# A helical minibinder against a Microbacterium VapC ribonuclease

The starting design was a 64-residue minibinder that laid its first and third helices against the target, a VapC toxin family PIN domain ribonuclease from Microbacterium.

Target sequence: MILLDTNVLIRLDAVRLPPADVALSAIAYSELQLGVERATDPALRRRRRNELMRLSALLEADWLPFDQAAADGYARLASRVILNRPARARSKDIMLAGHAYALGAAVLTFNPKDFELVSDEVEIIVPELR

Starting design: ISMAKVLIVILYKLISRLEKKGEEEAAEYFTKQVEKADDMKDEKEKVEVLNDLIDEISEVLKSI

Modelled complex:
Amino acid sequence: MILLDTNVLIRLDAVRLPPADVALSAIAYSELQLGVERATDPALRRRRRNELMRLSALLEADWLPFDQAAADGYARLASRVILNRPARARSKDIMLAGHAYALGAAVLTFNPKDFELVSDEVEIIVPELR
Amino acid sequence: ISMAKVLIVILYKLISRLEKKGEEEAAEYFTKQVEKADDMKDEKEKVEVLNDLIDEISEVLKSI
């Protein structure tokens, strides 16, 4: 099982995707929705909202909730990160890694450095570009 | 969801671009290739074929 990071989700057609079951996290959805809400131009915001809605519909996406198991996985990983990087321990990246840990999933990301402090507990996969 | 489903969604999006550009024969060819790949039983081989189809259709789209 592979959990997709936001930076992979916005570039799905640019990557050579590996064989696996795919999981989608509410954490990745929140990042996509944040990109919609941050658009100050109303026409741009509408376009980004429509693109997110279309992506979700085409994938028939089940955005998995950040439930108690995901929160437990987050706290486990964050407790190690907080020793050296207290601000990073509260980042979306460590929350996403905690969700992957709870699911027994790997994280597919273009930015493995964001996960380097937890890569011994969660498998981090970098996709091949086309 | 399976990675094969993700790749099939991408392919139908690219096929739609071929249709909008009037490349109906190419769009029909790729539609048949997607259907054939979707019928495959080996998930690893299916994903490989679907990835190769995306490479192929992307090349066609760049050339027109």

The binder's Ile1 and Met3 formed backbone hydrogen bonds with the target's Val22 and Ala20. Its first helix covered a hydrophobic patch including target Leu12, Leu17, Leu58 and Leu59, while its third offered Asn51, Asp52 and Asp55 to target Arg16 and Arg130. All structures and binding outcomes here were computed, not measured in the lab.

## The first helix and the N-terminus

Trial 1 changed methionine 3 to tryptophan, leucine 7 to methionine and valine 9 to tryptophan. Predicted binding was weaker than for the starting design, the initial baseline. The original residues had covered target Leu17, Pro18, Val22, Leu58 and Leu59. The variant could not be placed reliably, perhaps because the bulky rings crowded this patch.

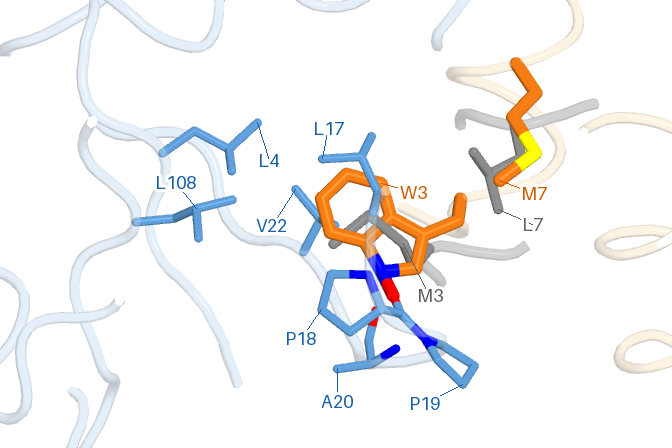
Methionine 3 to tryptophan and leucine 7 to methionine near target Leu17, Pro18 and Val22, with old side chains gray, new ones orange and target residues blue. Only one of the repeated predictions is pictured each time, with dashes for its possible hydrogen bonds; the text follows the consensus of the predictions, so the two can differ.

Trial 2 changed valine 9 to isoleucine, glutamate 43 to methionine, glutamate 48 to glutamine and aspartate 52 to tyrosine. Binding was predicted to weaken. The binder's Val9 had rested against target Leu58 and Leu59, and tyrosine could not reproduce Asp52's salt bridge to target Arg16. With the new placement uncertain, the cause remained open.

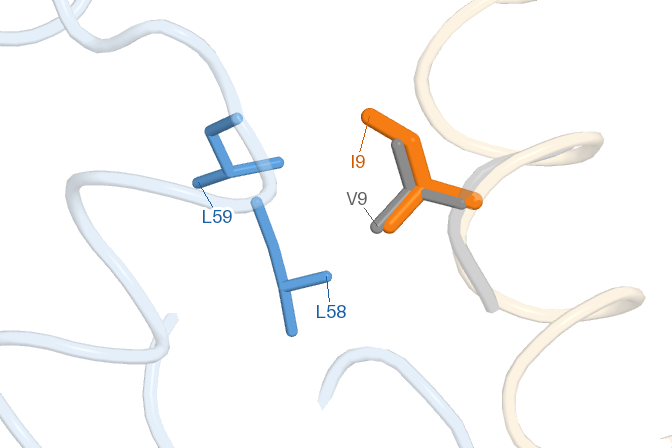
Valine 9 to isoleucine beside target Leu58 and Leu59.

Trial 3 changed isoleucine 1 to arginine, leucine 7 to arginine, glutamate 48 to phenylalanine and aspartate 52 to leucine. Predicted binding was far weaker, and no dependable arrangement emerged. Charges replaced hydrophobic residues that had met target Val22, Leu59 and Leu17, while the acid facing target Arg16 disappeared; both were plausible costs.

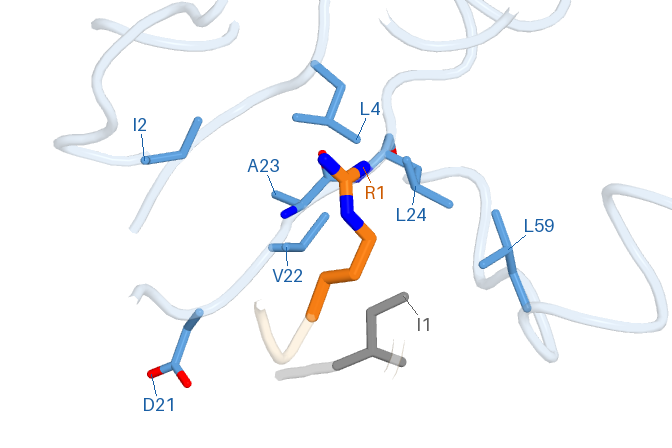
Isoleucine 1 to arginine, overlaid on the earlier pose, near target Val22, Leu24 and Leu59.

Trial 4 changed isoleucine 1 to proline, isoleucine 10 to valine, glutamate 43 to arginine and aspartate 55 to serine. Predicted binding was far stronger, and this became the baseline. Pro1 kept the backbone bond to target Val22 but left Leu59, and Val10 still met target Leu12 and Asp13. Ser55 traded salt bridges to target Arg16 and Arg130 for a hydrogen bond to the latter. Arg43 paired with target Asp21, where glutamate had made no lasting contact. That charge match may have helped, though no change was isolated.

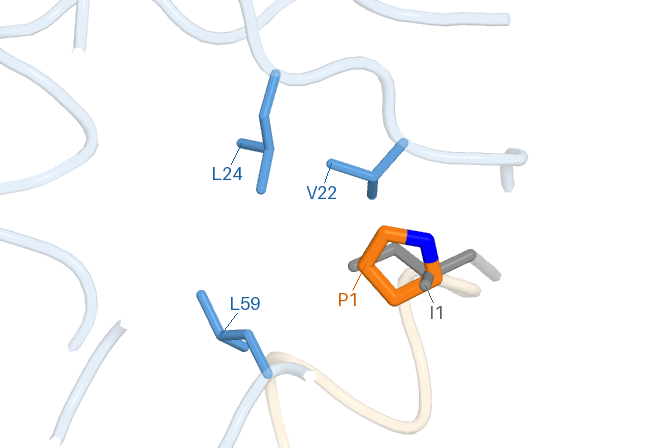
Isoleucine 1 to proline beside target Val22, Leu24 and Leu59.

## Around the target's Asp13 and Leu58

Trial 5 changed isoleucine 54 to valine, in the third helix. Predicted binding strengthened, and the change was carried forward. Isoleucine had leaned on target Arg130; valine did too, and also met target Asp13. Losing a carbon probably let the helix sit more snugly.

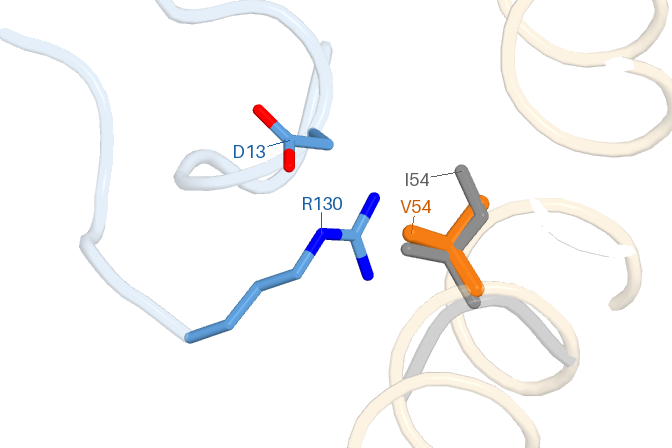
Isoleucine 54 to valine near target Asp13 and Arg130.

Trial 6 changed lysine 5 to methionine, leucine 7 to phenylalanine and valine 10 to isoleucine. The result was much weaker predicted binding, without a trustworthy placement. Lys5 had only grazed the target in this baseline, and isoleucine 10 had fitted in the starting design. A ring crowding target Leu17, Leu7's partner, was therefore one unproven suspect.

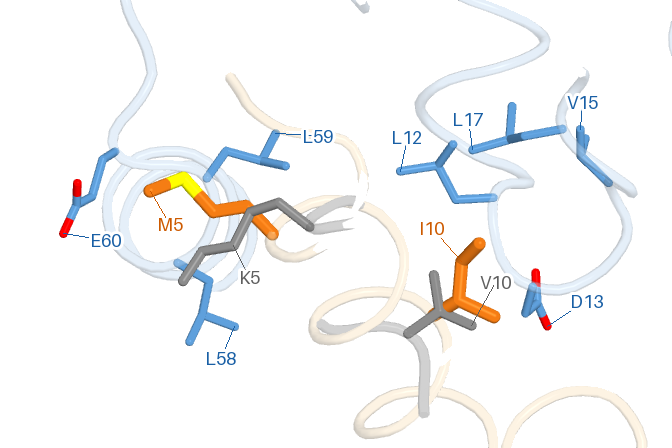
Lysine 5 to methionine and valine 10 to isoleucine, with target Leu12, Asp13, Leu59 and Glu60.

Trial 7 changed tyrosine 12 to isoleucine, lysine 13 to phenylalanine and serine 58 to arginine. Binding was predicted to be stronger, making this the baseline. The old residues had scarcely engaged the target. Now the binder's Ile12 met target Leu58, and its Phe13 lay against target Arg54, Leu55 and Leu58. Its Arg58 formed a salt bridge and a hydrogen bond to the backbone of target Asp13. Both the wider hydrophobic cover and the charge pairing could have contributed.

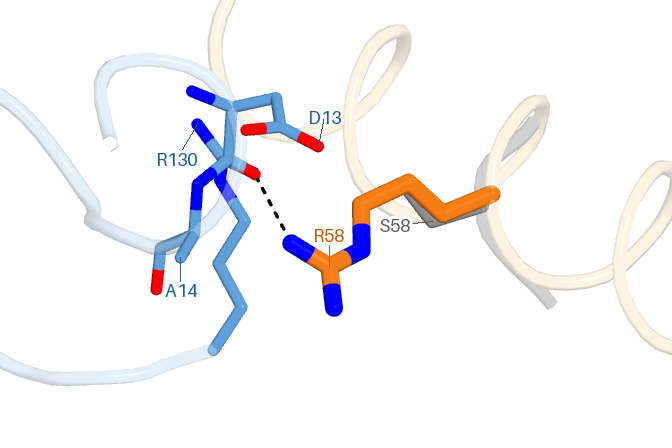
Serine 58 to arginine near target Asp13, Ala14 and Arg130.

Trial 8 changed lysine 5 to isoleucine, phenylalanine 13 to glutamine and arginine 58 to glutamate. Predicted binding weakened sharply. Ile5 lost the salt bridge that lysine made to target Glu60 in this baseline. Gln13 left the target's leucines for Asp13, while Glu58 turned from target Asp13 to Arg130. The N-terminal backbone bonds also vanished, suggesting that the binder had shifted.

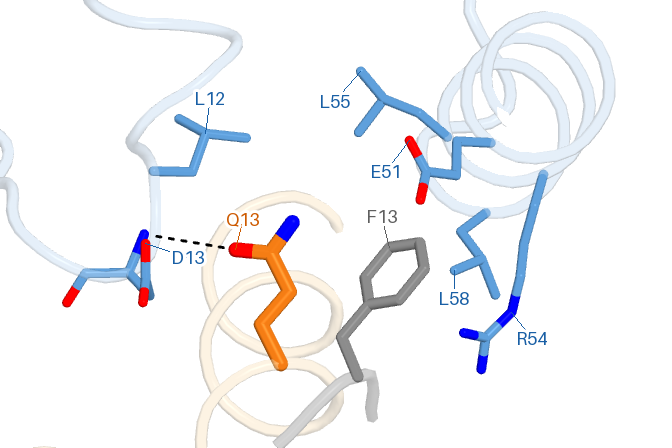
Phenylalanine 13 to glutamine, with target Asp13, Arg54, Leu55 and Leu58.

## The target's loop from Arg16 to Ala20

Trial 9 changed methionine 3 to glycine, leucine 7 to isoleucine and arginine 58 to glutamate. Predicted binding was far weaker. Ile7 still met target Leu17. Gly3 kept the backbone bond to target Ala20 but had no side chain to cover Leu17, Pro18 and Val22. Glu58 set a negative charge beside target Asp13, probably replacing attraction with repulsion.

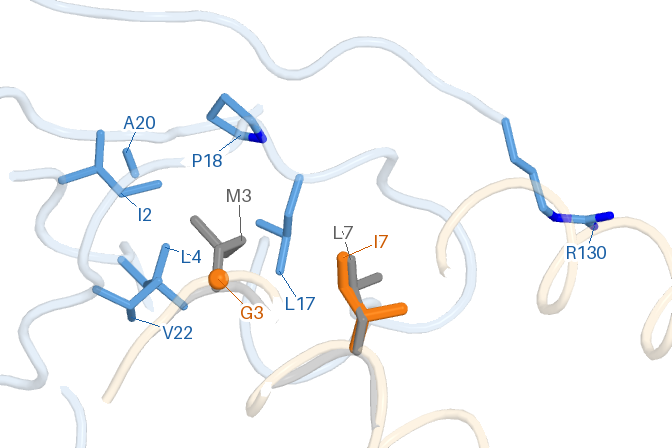
Methionine 3 to glycine and leucine 7 to isoleucine near target Leu17, Pro18, Ala20 and Val22.

Trial 10 changed phenylalanine 13 to methionine, leucine 14 to arginine, serine 16 to glutamate and asparagine 51 to isoleucine. Much weaker binding was predicted, and the binder's position became uncertain. Leu14 and Ser16 had been peripheral, but Asn51 had hydrogen-bonded to target Arg130 and the Leu17 backbone. Losing its amide, or the ring of Phe13, may have mattered most.

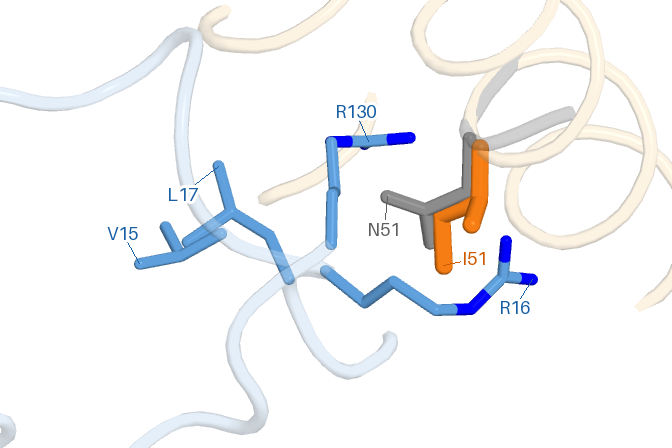
Asparagine 51 to isoleucine, overlaid on the earlier pose, with target Arg16, Leu17 and Arg130.

Trial 11 changed methionine 3 to tyrosine, isoleucine 12 to leucine, serine 16 to glutamine and valine 47 to leucine. Predicted binding fell steeply. Tyr3 reached target Pro19 but lost Val22, and its backbone bond moved from target Ala20 to Asp21. The binder's Leu12 only brushed target Leu58, and its Leu47 lost valine's contact with target Pro19. Gln16 gained a hydrogen bond to target Arg54, apparently too little to offset the disturbed fit.

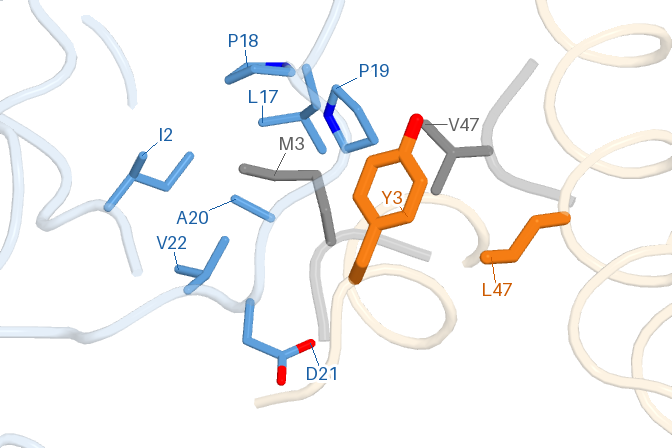
Methionine 3 to tyrosine and valine 47 to leucine along target Leu17, Pro18, Pro19, Asp21 and Val22.

Trial 12 changed proline 1 to aspartate, leucine 7 to phenylalanine, valine 9 to glutamate and serine 55 to alanine. Predicted binding was much weaker, with no reliable placement. Acids replaced residues that had met target Val22, Leu24, Leu58 and Leu59, probably a poor match for such greasy surfaces. Alanine also lacked the hydroxyl Ser55 had offered target Arg130.

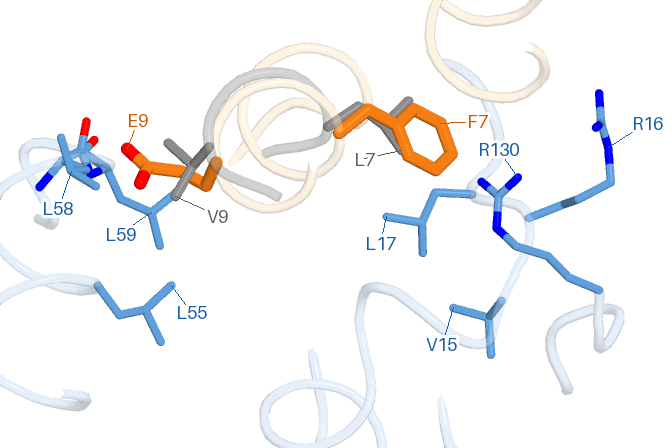
Valine 9 to glutamate and leucine 7 to phenylalanine, overlaid on the earlier pose, with target Leu17, Leu58 and Leu59.

Trial 13 changed serine 2 to phenylalanine, methionine 3 to valine, valine 10 to glutamine and aspartate 52 to glutamate. Binding was predicted to be far weaker, and the complex was poorly defined. Valine lacked Met3's reach across target Leu17, Pro18 and Val22, and glutamine put a polar group where Val10 had met target Leu12. The individual effects could not be separated.

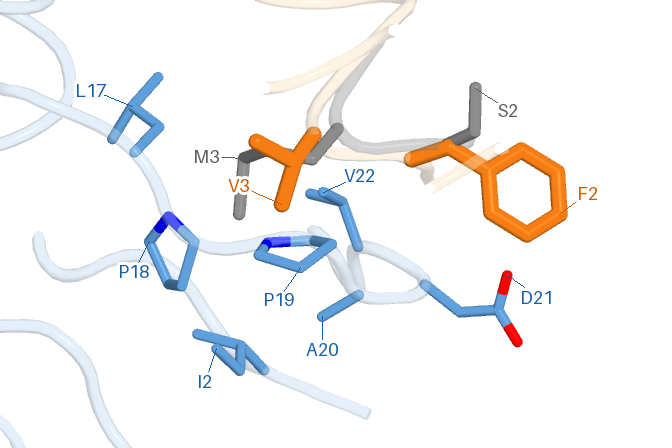
Methionine 3 to valine and serine 2 to phenylalanine, overlaid on the earlier pose, near target Leu17, Pro18, Ala20 and Val22.

## The target's arginines and its strand at Val22

Trial 14 changed only aspartate 52 to leucine, and predicted binding weakened. The salt bridge to target Arg16 was gone, and leucine merely skimmed target Arg130. This suggested that the charge pair was useful, and that its loss had contributed in trials 2 and 3.

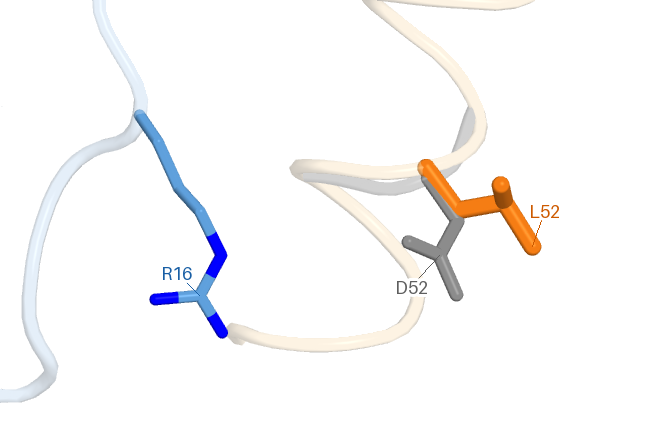
Aspartate 52 to leucine beside target Arg16.

Trial 15 changed proline 1 to glutamate, lysine 5 to asparagine, glutamate 48 to aspartate and arginine 58 to lysine. Predicted binding came out weaker. Lys58 preserved arginine's contacts with target Asp13, and position 48 stayed marginal. The likelier costs were Glu1, which kept the backbone bond but lost the hydrophobic contact with target Val22 and Leu24, and Asn5, which lost the salt bridge to target Glu60.

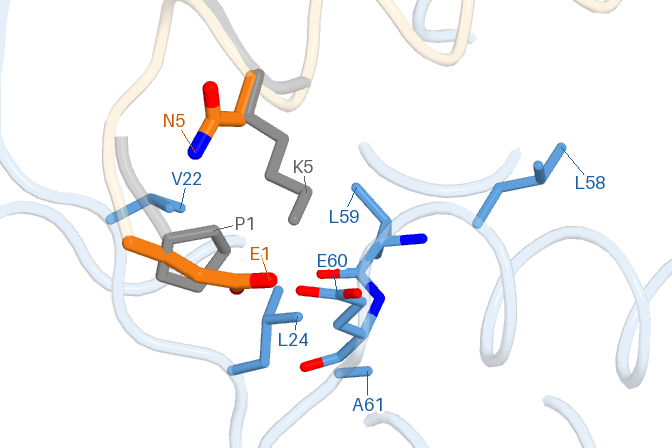
Proline 1 to glutamate and lysine 5 to asparagine, with target Val22, Leu24, Leu59 and Glu60.

Trial 16 changed serine 2 to glutamine. Predicted binding was far weaker, and the binder could not be placed with confidence. Serine had only lightly touched target Ala20 and Val22, so contacts did not explain this. It may have supported the local backbone shape, which would also fit trial 13.

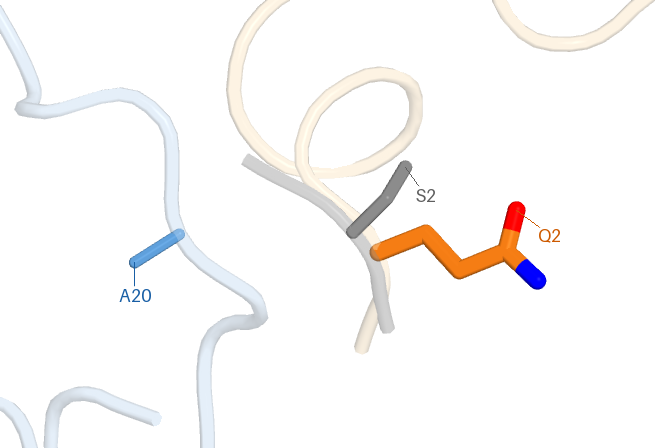
Serine 2 to glutamine near target Ala20.

## What this target wants from a binder

The best design came from trial 7 and carried the changes of trials 4 and 5, with far stronger predicted binding than the start.

Final design: PSMAKVLIVVLIFLISRLEKKGEEEAAEYFTKQVEKADDMKDRKEKVEVLNDLVSEIREVLKSI

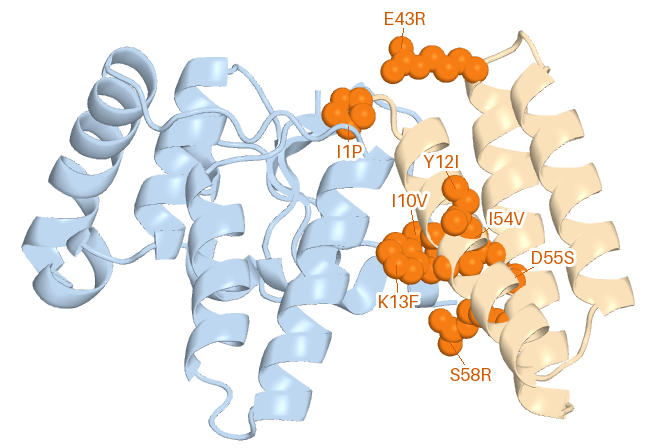
The whole final complex, with the target pale blue, the binder pale orange and side chains that differ from the start as orange spheres.

The predictions favored an N-terminus bonded to the backbone of target Ala20 and Val22, with proline, serine and methionine at binder positions 1 to 3. Along the first helix, they favored modest aliphatic side chains at 6, 7, 9, 10 and 12 over the target's leucines, with Phe13 extending the cover.

Around that core, they favored matched charges: binder Lys5 with target Glu60, Arg43 with target Asp21, Asp52 with target Arg16 and Arg58 with target Asp13. Binder Asn51 and Ser55 supplied hydrogen bonds to target Arg130, while compact valines at 47 and 54 fitted against target Pro19 and Asp13, respectively.

Designs fared worse with aromatic rings at binder positions 3 or 7, charges at 1, 7 or 9, an acid at 58, no acid at 52, or a larger residue at 2. Only the preferences at 2, 52 and 54 rested on single changes; the rest were inferred from contacts and combined changes.